Side-chain replacements in an antibody Fv modelled against a DUF2922 protein

The target is a DUF2922 domain-containing protein from Heyndrickxia, and the sequence used may represent one domain of it. The site addressed by the antibody Fv spans a helix, a stretch of strand and the neighbouring loops.

Target sequence: MKTLELQFVSEDGKTVRVAVDSPAEPVDTAKLKNAMAQILGSGVLVSPAGMPLTTMKAARLIEQNITDYTLQ

Starting Fv: VH: QVQLVESGAEVKKPGSSVKVSCKASGGTSSSAYFSWVRQAPGRGLEWMGRFNLTSGSTNYAQNFPGRVTITADKSTSTVYMELRSLTSDDTAVYYCARFNPDYIIWVWGQGTMVTVSS VL: AIRMTQSPSTLSASVGDRVTITCRASQTISTFLAWYQQKPGKAPKLLIYDASKLESGVPSRFSGSGSGTEFTLTISSLQPDDFATYYCQQEQTLSYLTFGQGTRLEIK

The predicted pose of the binder on its target:
């Protein structure tokens, strides 16, 4: 499963991460920037400390492969 | 489309205060971020402060220590900037700006001329 | 804080010239940069957003380029209407607005 991680900075300088599961691929960077700008501009999303998001820092696509080993 | 309309020109005496308004109208796109920027005659653009209409948070430029207050009336989508202890160096055009996330740009008001003279 | 430095501060040129104005950010701002034109007595007018995208109604002789920390505004063939002051502005953070100091484009 792939996760698109959007990274913002809040007013107090902390990085805030927002995860989007199963993102459309290939990732369209123009649509990505627009989505981040909409989140930022709404002013609704805050850090756990209640601080508004002010900065569009980065975005990354994360793919995890998990191999489970049974302990018998 | 969002439009920003500022209050009319003002003539002030040194030592007084000015309060400029900025009313947002049009568009339904929510953008919480407003800024105030001024420009003295023949000078560059000088950011004064930023206001978040949703949270009420502010951030003020350091070159106006204690002299700027930005407030708002959510019900009318109007943001205000008050500059206190005016001097002739404060003669400038005062612009409000609102972030537009559709293009990642700032939309500007028409500007308010404030003249400070004895 | 993100600082924006423009060069040159003043540029003298003739109609028909190709001119280039540069803007340097103190840290990476990706492509979050706008260019504005300002004439006396008027609010700044958007020319370029997202470093290289032309705003509607802006003549195609204007172009923008760059990413990261270095950006340019180019006018391919200067027209009389282009004599104005030009500003760059970062848009990566909304905590504050940061402008270059401006470039005044004058007729030679």
């Amino acid at each position: 499963m792939k996760t698109l991680e959007l990274q913002f900075v809040s007013e107090d300088g902390k990085t805030v991460r927002v995860a989007v599961d199963s993102p459309a691929e290939p990732v369209d960077t123009a649509k990505l920037k627009n989505a981040m700008a909409q989140i930022l501009g709404s002013g609704v999303l805050v850090s756990p400390a209640g601080m508004p998001l002010t900065t569009m820092k980065a975005a990354r696509l994360i793919e995890q492969n998990i191999t489970d080993y049974t302990l018998q | 489309q969002v439009q920003l309309v500022e209050s009319g020109a003002e003539v002030k005496k040194p030592g007084s205060s000015v309060k400029v308004s900025c009313k947002a109208s049009g568009g339904t796109s929510s953008s919480a971020y407003f800024s105030w920027v001024r420009q003295a005659p023949g000078r560059g653009l000088e950011w004064m402060g930023r206001f978040n209409l949703t949270s009420g948070s502010t951030n003020y430029a350091q070159n106006f220590p204690g002299r700027v207050t930005i407030t708002a009336d959510k019900s009318t989508s109007t943001v205000y900037m008050e500059l206190r202890s005016l001097t002739s160096d404060d003669t400038a055009v005062y612009y409000c700006a609102r972030f537009n996330p559709d293009y990642i740009i700032w939309v500007w008001g028409q500007g308010t001329m404030v003249t400070v003279s004895s | 804080a993100i600082r924006m430095t423009q060069s040159p501060s003043t540029l003298s040129a003739s109609v028909g010239d190709r001119v280039t104005i540069t803007c340097r950010a103190s840290q990476t701002i990706s492509t979050f940069l706008a260019w504005y034109q300002q004439k006396p007595g008027k609010a700044p007018k958007l020319l370029i957003y997202d470093a290289s995208k032309l705003e509607s109604g802006v003549p195609s002789r204007f172009s923008g380029s760059g990413s990261g920390t270095e950006f340019t505004l180019t006018i391919s063939s200067l027209q009389p209407d282009d004599f104005a002051t030009y500003y760059c502005q970062q848009e990566q953070t909304l905590s504050y607005l940061t402008f270059g100091q401006g470039t005044r484009l004058e007729i030679k």

All structures and binding outcomes described here are computed predictions, not measurements. Heavy- and light-chain residues carry the prefixes H: and L:, and target residues have no prefix. Numbering is sequential along each chain and follows no antibody scheme. Each step is made on, and compared with, the parent, meaning the best design up to that point.

In step 1, H:S31H with H:P101L is predicted to weaken binding greatly. Position 31 in CDR-H1 only grazes G41 with either side chain. In CDR-H3, the proline rests on helix residues A37 and Q38, whereas leucine lies against G41 and S42. H:D102 loses its hydrogen bonds to N34 and Q38, and H:I104 leaves K33. Removing the rigid proline may unsettle the loop, although the replacements are not tested separately. The parent is retained.

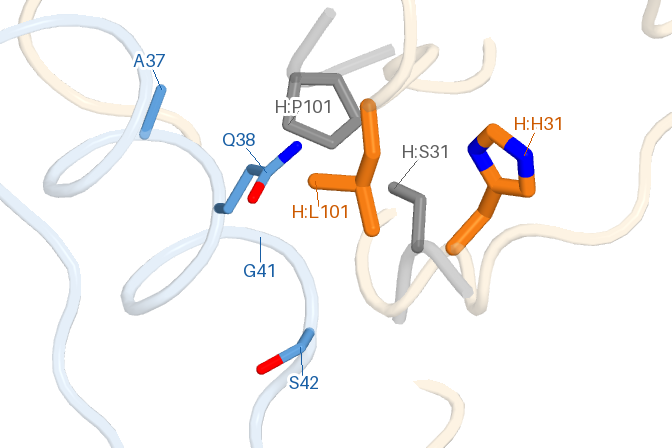
H:P101L and H:S31H near A37, Q38, G41 and S42, with old side chains in gray, new ones in orange and target residues in blue. These views use one predicted model apiece and draw its polar contacts as dashes; the discussion ignores those that don't recur across predictions.

In step 2, H:A32P would make predicted binding weaker. The backbone of this CDR-H1 alanine forms a hydrogen bond with the backbone of G41. Proline, which has no amide hydrogen and restricts the loop, keeps only a marginal contact there. H:T54 also loses its hold on S42 and G43, suggesting a shift that reaches CDR-H2. The replacement is set aside.

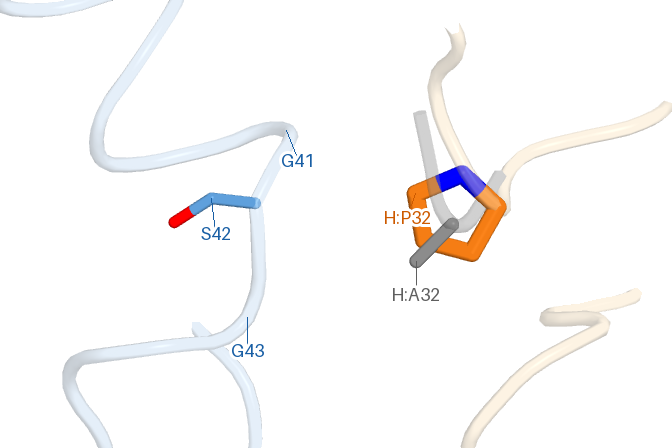
H:A32P beside G41, S42 and G43.

Step 3, combining H:S55D, H:P101L and H:D102H, is a large predicted regression from the parent. The variant cannot be placed reliably on the target, so its contacts are unknown. In the parent, H:S55 of CDR-H2 lies at the fringe near P52, while H:P101 and H:D102 engage the helix. Changing these adjacent CDR-H3 residues together is a plausible cause, and the parent stands.

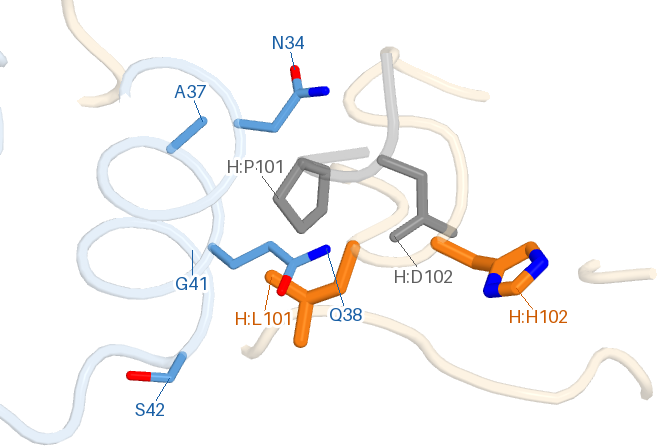
H:P101L and H:D102H with N34, A37, Q38, G41 and S42.

In step 4, H:P101K with L:T93S is predicted to weaken binding. Lysine hydrogen-bonds to Q38 and lies against G41, but gives up the proline's contact with A37. In CDR-L3, serine preserves the threonine's interactions with T55 but loses the hydrogen bond to the T54 backbone. The new polar contacts apparently do not make up for what is lost, and neither replacement is kept.

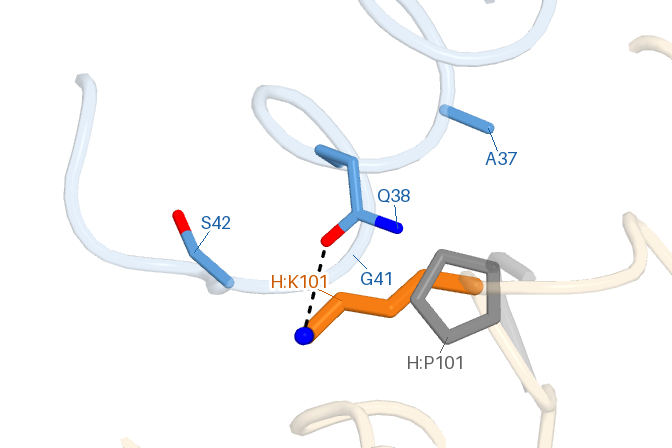
H:P101K beside A37, Q38, G41 and S42.

In step 5, H:A32P, H:T54N and L:S95D together would make predicted binding stronger. Proline again forfeits the backbone bond to G41, and the CDR-H2 asparagine lacks the threonine's contacts with S42 and G43. The CDR-L3 aspartate stays against the target's T54 without the serine's hydrogen bond. Elsewhere, H:Y33 and H:N52 gain hydrogen bonds to E11, which may offset these losses. Since H:A32P alone is unfavorable, its effect may depend on its partners, or they may outweigh it. All three are carried forward.

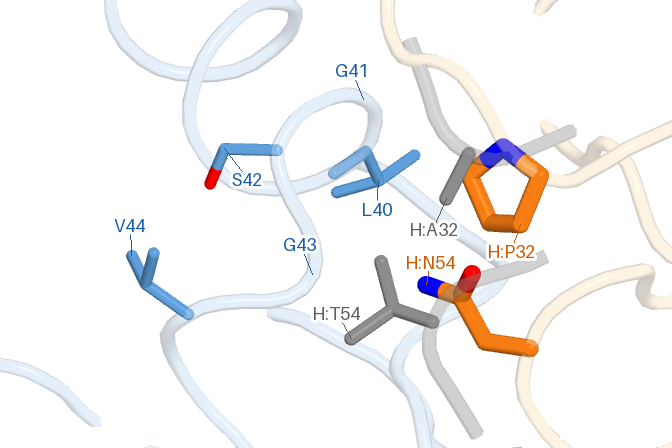
H:A32P and H:T54N near the target segment from L40 to V44.

Step 6, H:N52I with L:Q92L, is a predicted improvement on the parent. In CDR-H2, isoleucine exchanges a hydrogen bond to E11 for packing against P52. In CDR-L3, leucine loses the glutamine's side-chain bond to M56 but keeps the backbone pairing and settles against T55 and M56. CDR-H1 gains contacts with G41 and G43, while the bonds from H:Y33 to E11 and from H:D102 to Q38 lapse. Covering nonpolar surface probably helps, though the share of each replacement is unknown. Both enter the parent.

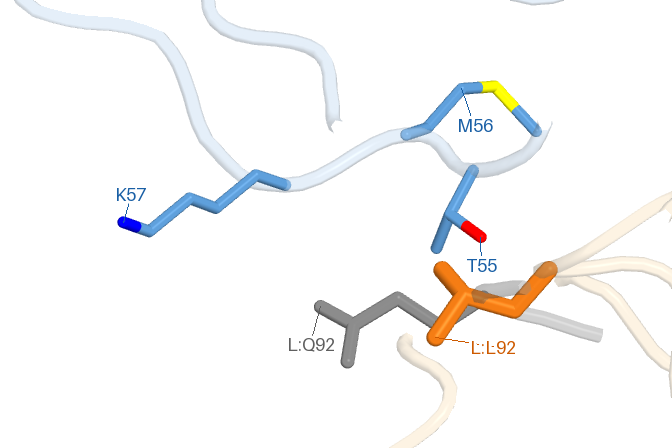
L:Q92L beside T55, M56 and K57.

In step 7, the combination of H:R50P, H:N54K and L:T31V is predicted to weaken binding severely. No dependable binding orientation emerges. The replacements remove the salt bridge from H:R50 in CDR-H2 to E11 and the hydroxyl through which L:T31 in CDR-L1 bonds to K33, while H:N54 has little contact to lose. Proline may also distort the strand at position 50. These causes cannot be separated, and the set is discarded.

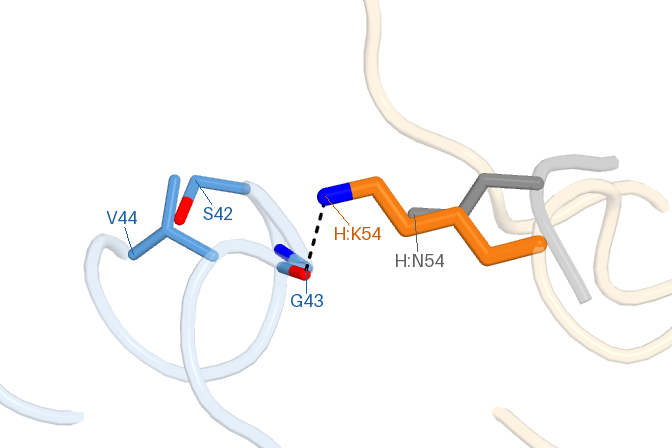
H:N54K near S42, G43 and V44.

In step 8, L:E91V would make predicted binding stronger. Both side chains at this CDR-L3 position only skirt M56, so direct contact does not explain the gain. Around it, H:Y33 comes to rest on L40, H:D102 recovers its bond to Q38, and L:D50 re-forms the salt bridge to K33 seen in the starting design. Removing a possibly sheltered charge may let the loops seat better. The valine is carried forward.

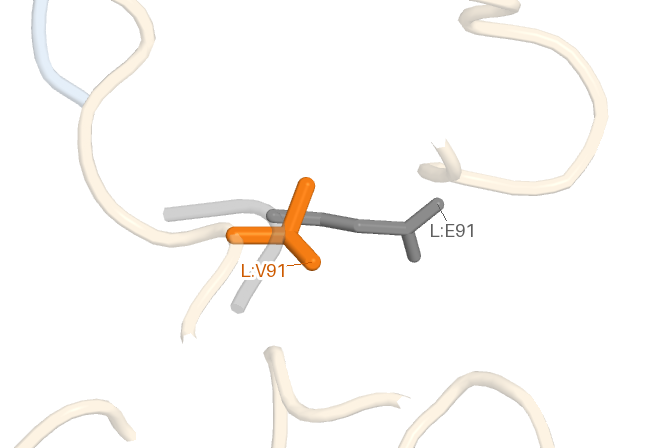
L:E91V, with no target residue close enough to be drawn.

Step 9, H:R50L, is a large predicted regression from the parent. Arginine forms a salt bridge with E11, whereas the shorter, uncharged leucine hardly reaches it. A new contact between H:P101 and G41 does not compensate. Because this replacement is made alone, it is direct evidence for the arginine's importance, most likely as a charge partner for E11. Arginine stays.

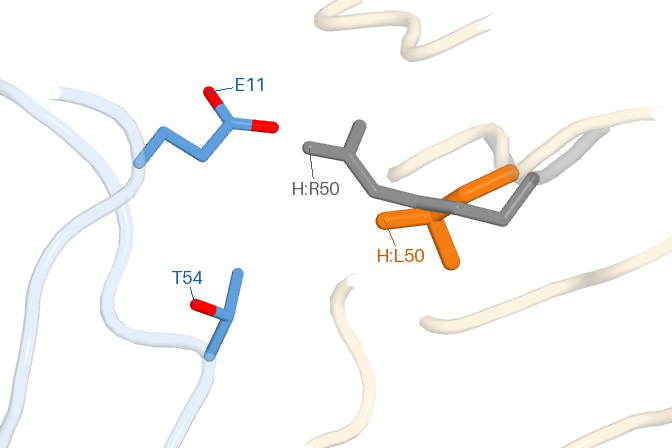
H:R50L with E11 and the target's T54.

In step 10, H:D102Y is predicted to weaken binding. Aspartate hydrogen-bonds to Q38, but the larger tyrosine only brushes N34 and Q38. H:Y33 also slips off L40, and L:D95 comes close to the like-charged E11. The lost bond and this repulsion may both contribute, so an aromatic ring seems to offer little here. The parent is unchanged.

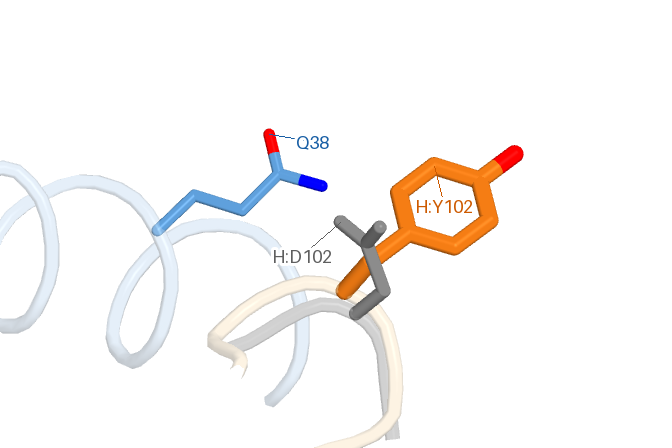
H:D102Y beside Q38.

In step 11, H:P101E would make predicted binding weaker. Glutamate keeps the proline's packing on Q38 and adds G41, while H:Y33 loses its hydrogen bond and packing with L40. Together with the leucine and lysine variants, this suggests that proline serves by shaping CDR-H3, a role that extra side-chain contact does not replace. Proline is retained.

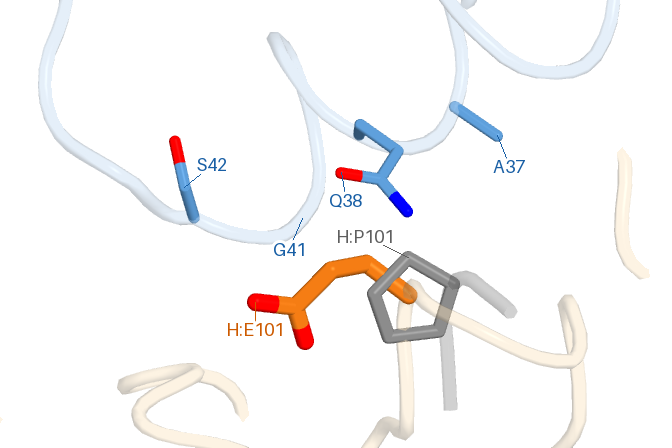
H:P101E with A37, Q38, G41 and S42.

Step 12, combining H:N54Q, H:F99V and H:P101W, falls far below the parent in predicted binding. The position of the Fv on the target is left uncertain. In the parent, H:N54 now bonds to the G43 backbone, H:F99 in CDR-H3 covers G41, and H:P101 rests on Q38. Shrinking one CDR-H3 side chain while greatly enlarging another may spoil the fit to the helix. None is adopted.

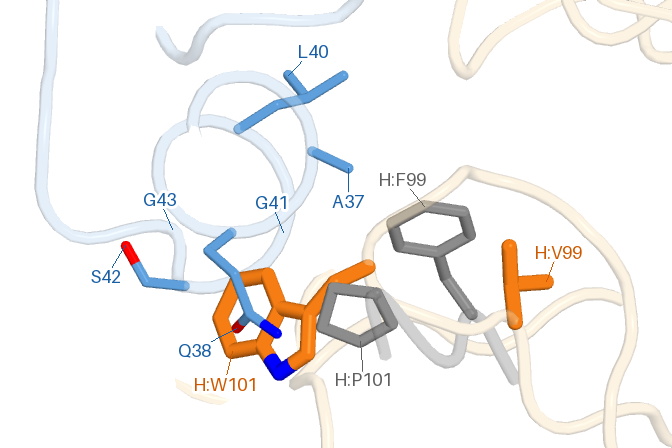
H:P101W and H:F99V, laid onto the parent's pose, near A37, Q38 and L40 to G43.

In step 13, H:Y33F is predicted to leave binding essentially unchanged. This CDR-H1 tyrosine hydrogen-bonds to the backbones of L40 and L53 and packs against L40 and G41. Phenylalanine keeps only the G41 packing. The hydroxyl therefore seems dispensable, perhaps because its bonds barely repay the cost of shedding water. Loss of the L40 contacts is thus unlikely by itself to explain steps 10 and 11. With no gain, tyrosine remains.

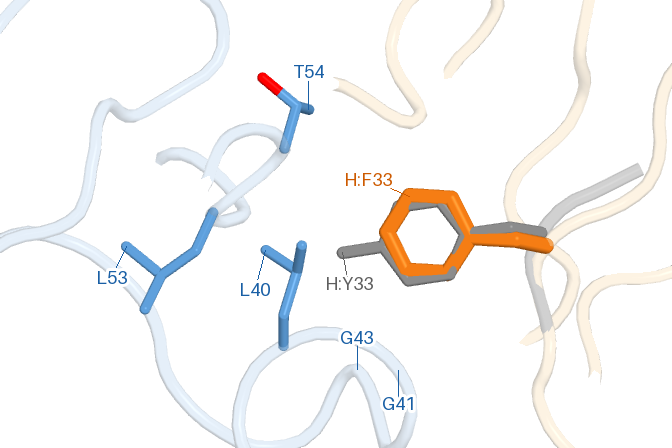
H:Y33F among L40, G41, G43, L53 and the target's T54.

In step 14, H:R50H with H:S57K would make predicted binding weaker. Histidine offers E11 a hydrogen bond in place of the salt bridge. Lysine, also in CDR-H2, gives up the serine's bond to E11 and lies against P52, so its charge does not stand in for the arginine. L:D95 again approaches E11. Poorer pairing of this glutamate is the likely cause, and the parent is kept.

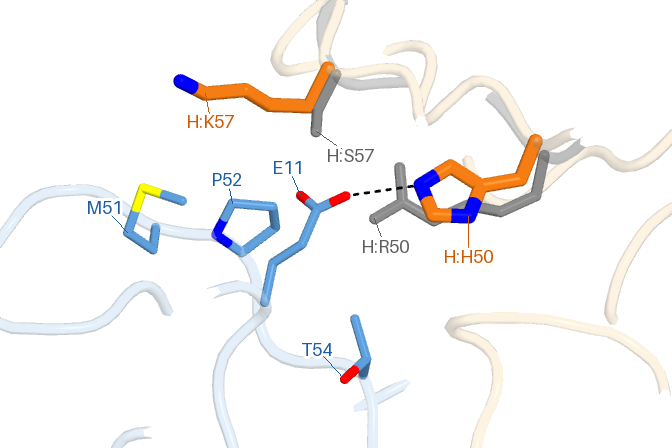
H:S57K and H:R50H with E11, M51, P52 and the target's T54.

Step 15, combining H:S31M, H:F99L and L:D95I, is a large predicted regression. Methionine loses the serine's hydrogen bond to the G41 backbone, and leucine scarcely reaches G41, which phenylalanine covers. Isoleucine packs on the target's T54 as aspartate does, but the bonds from L:L92 and L:T93 to the backbones of M56 and T54 disappear. The variant appears to loosen at both the helix and the strand, with no single replacement identifiable as the cause. It is not taken further.

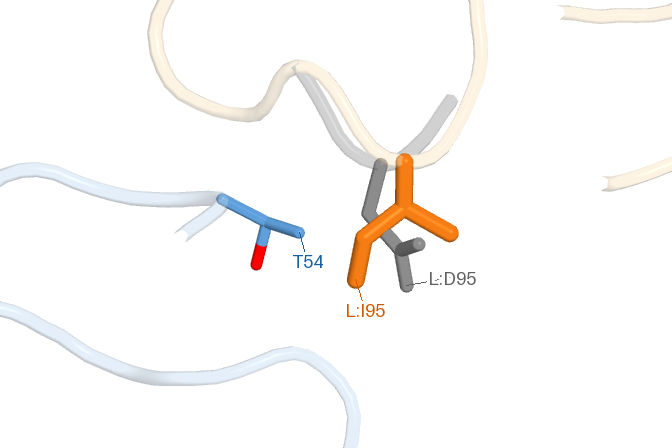
L:D95I beside the target's T54.

In step 16, H:Y33L, H:R50Y and L:S30Y together are predicted to weaken binding greatly. Leucine at position 33 makes no lasting contact, and tyrosine at position 50 reduces the E11 salt bridge to a hydrogen bond. In CDR-L1, tyrosine reaches the K57 backbone, where serine only grazes K33. Contacts with G43 and the bond from L:T93 to the T54 backbone are also lost. Removing the arginine could account for much of the decline, so the need for a ring at position 33 remains unproven. The parent is retained.

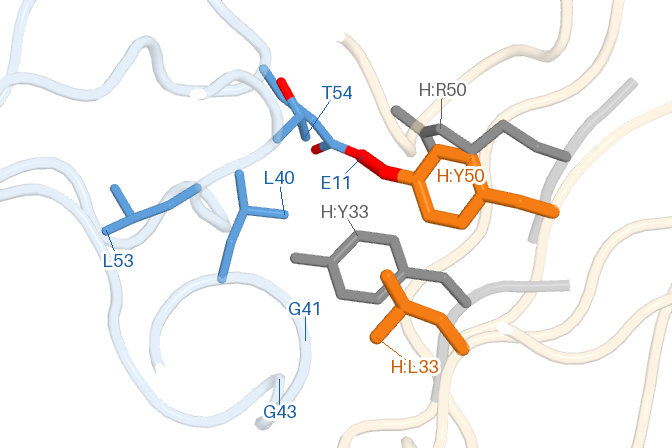
H:Y33L and H:R50Y with E11, L40, G41, G43, L53 and the target's T54.

The best design overall is that of step 8, carrying H:A32P, H:N52I, H:T54N, L:E91V, L:Q92L and L:S95D. It is predicted to bind far better than the starting Fv, and its interface is modelled with confidence.

Final Fv: VH: QVQLVESGAEVKKPGSSVKVSCKASGGTSSSPYFSWVRQAPGRGLEWMGRFILNSGSTNYAQNFPGRVTITADKSTSTVYMELRSLTSDDTAVYYCARFNPDYIIWVWGQGTMVTVSS VL: AIRMTQSPSTLSASVGDRVTITCRASQTISTFLAWYQQKPGKAPKLLIYDASKLESGVPSRFSGSGSGTEFTLTISSLQPDDFATYYCQQVLTLDYLTFGQGTRLEIK

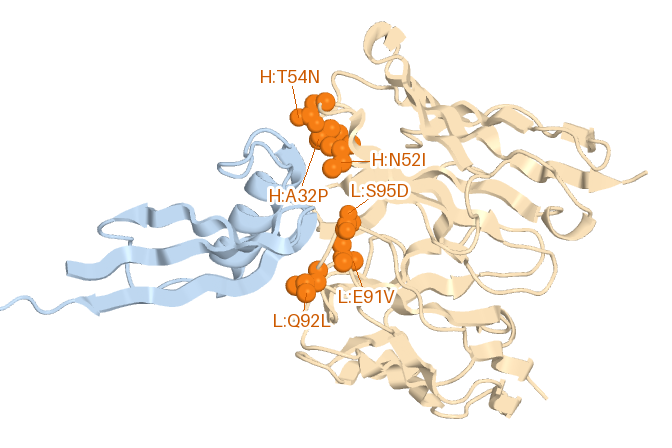
The whole final complex, with the target in pale blue, the Fv in pale orange and side chains that differ from the start as orange spheres.

The predictions favor a binder that pairs E11 with arginine at H:50, supported by serine at H:57. Along the helix, they favor proline at H:101 and aspartate at H:102 against Q38. G41 is covered by aromatic rings at H:33, where tyrosine and phenylalanine serve about equally, and at H:99, although neither ring is removed in isolation. K33 is met by L:T31, L:F32 and L:D50.

On the strand side, the favored design pairs the backbones of L:92 and L:94 with M56 and T54, assisted by threonine at L:93. Nonpolar side chains at H:52 and L:92, against P52 and T55, are favored as a pair, and valine is preferred to glutamate at L:91. The predictions argue against giving up the E11 salt bridge, replacing H:P101, putting tyrosine at H:102, or introducing H:A32P alone into the starting design.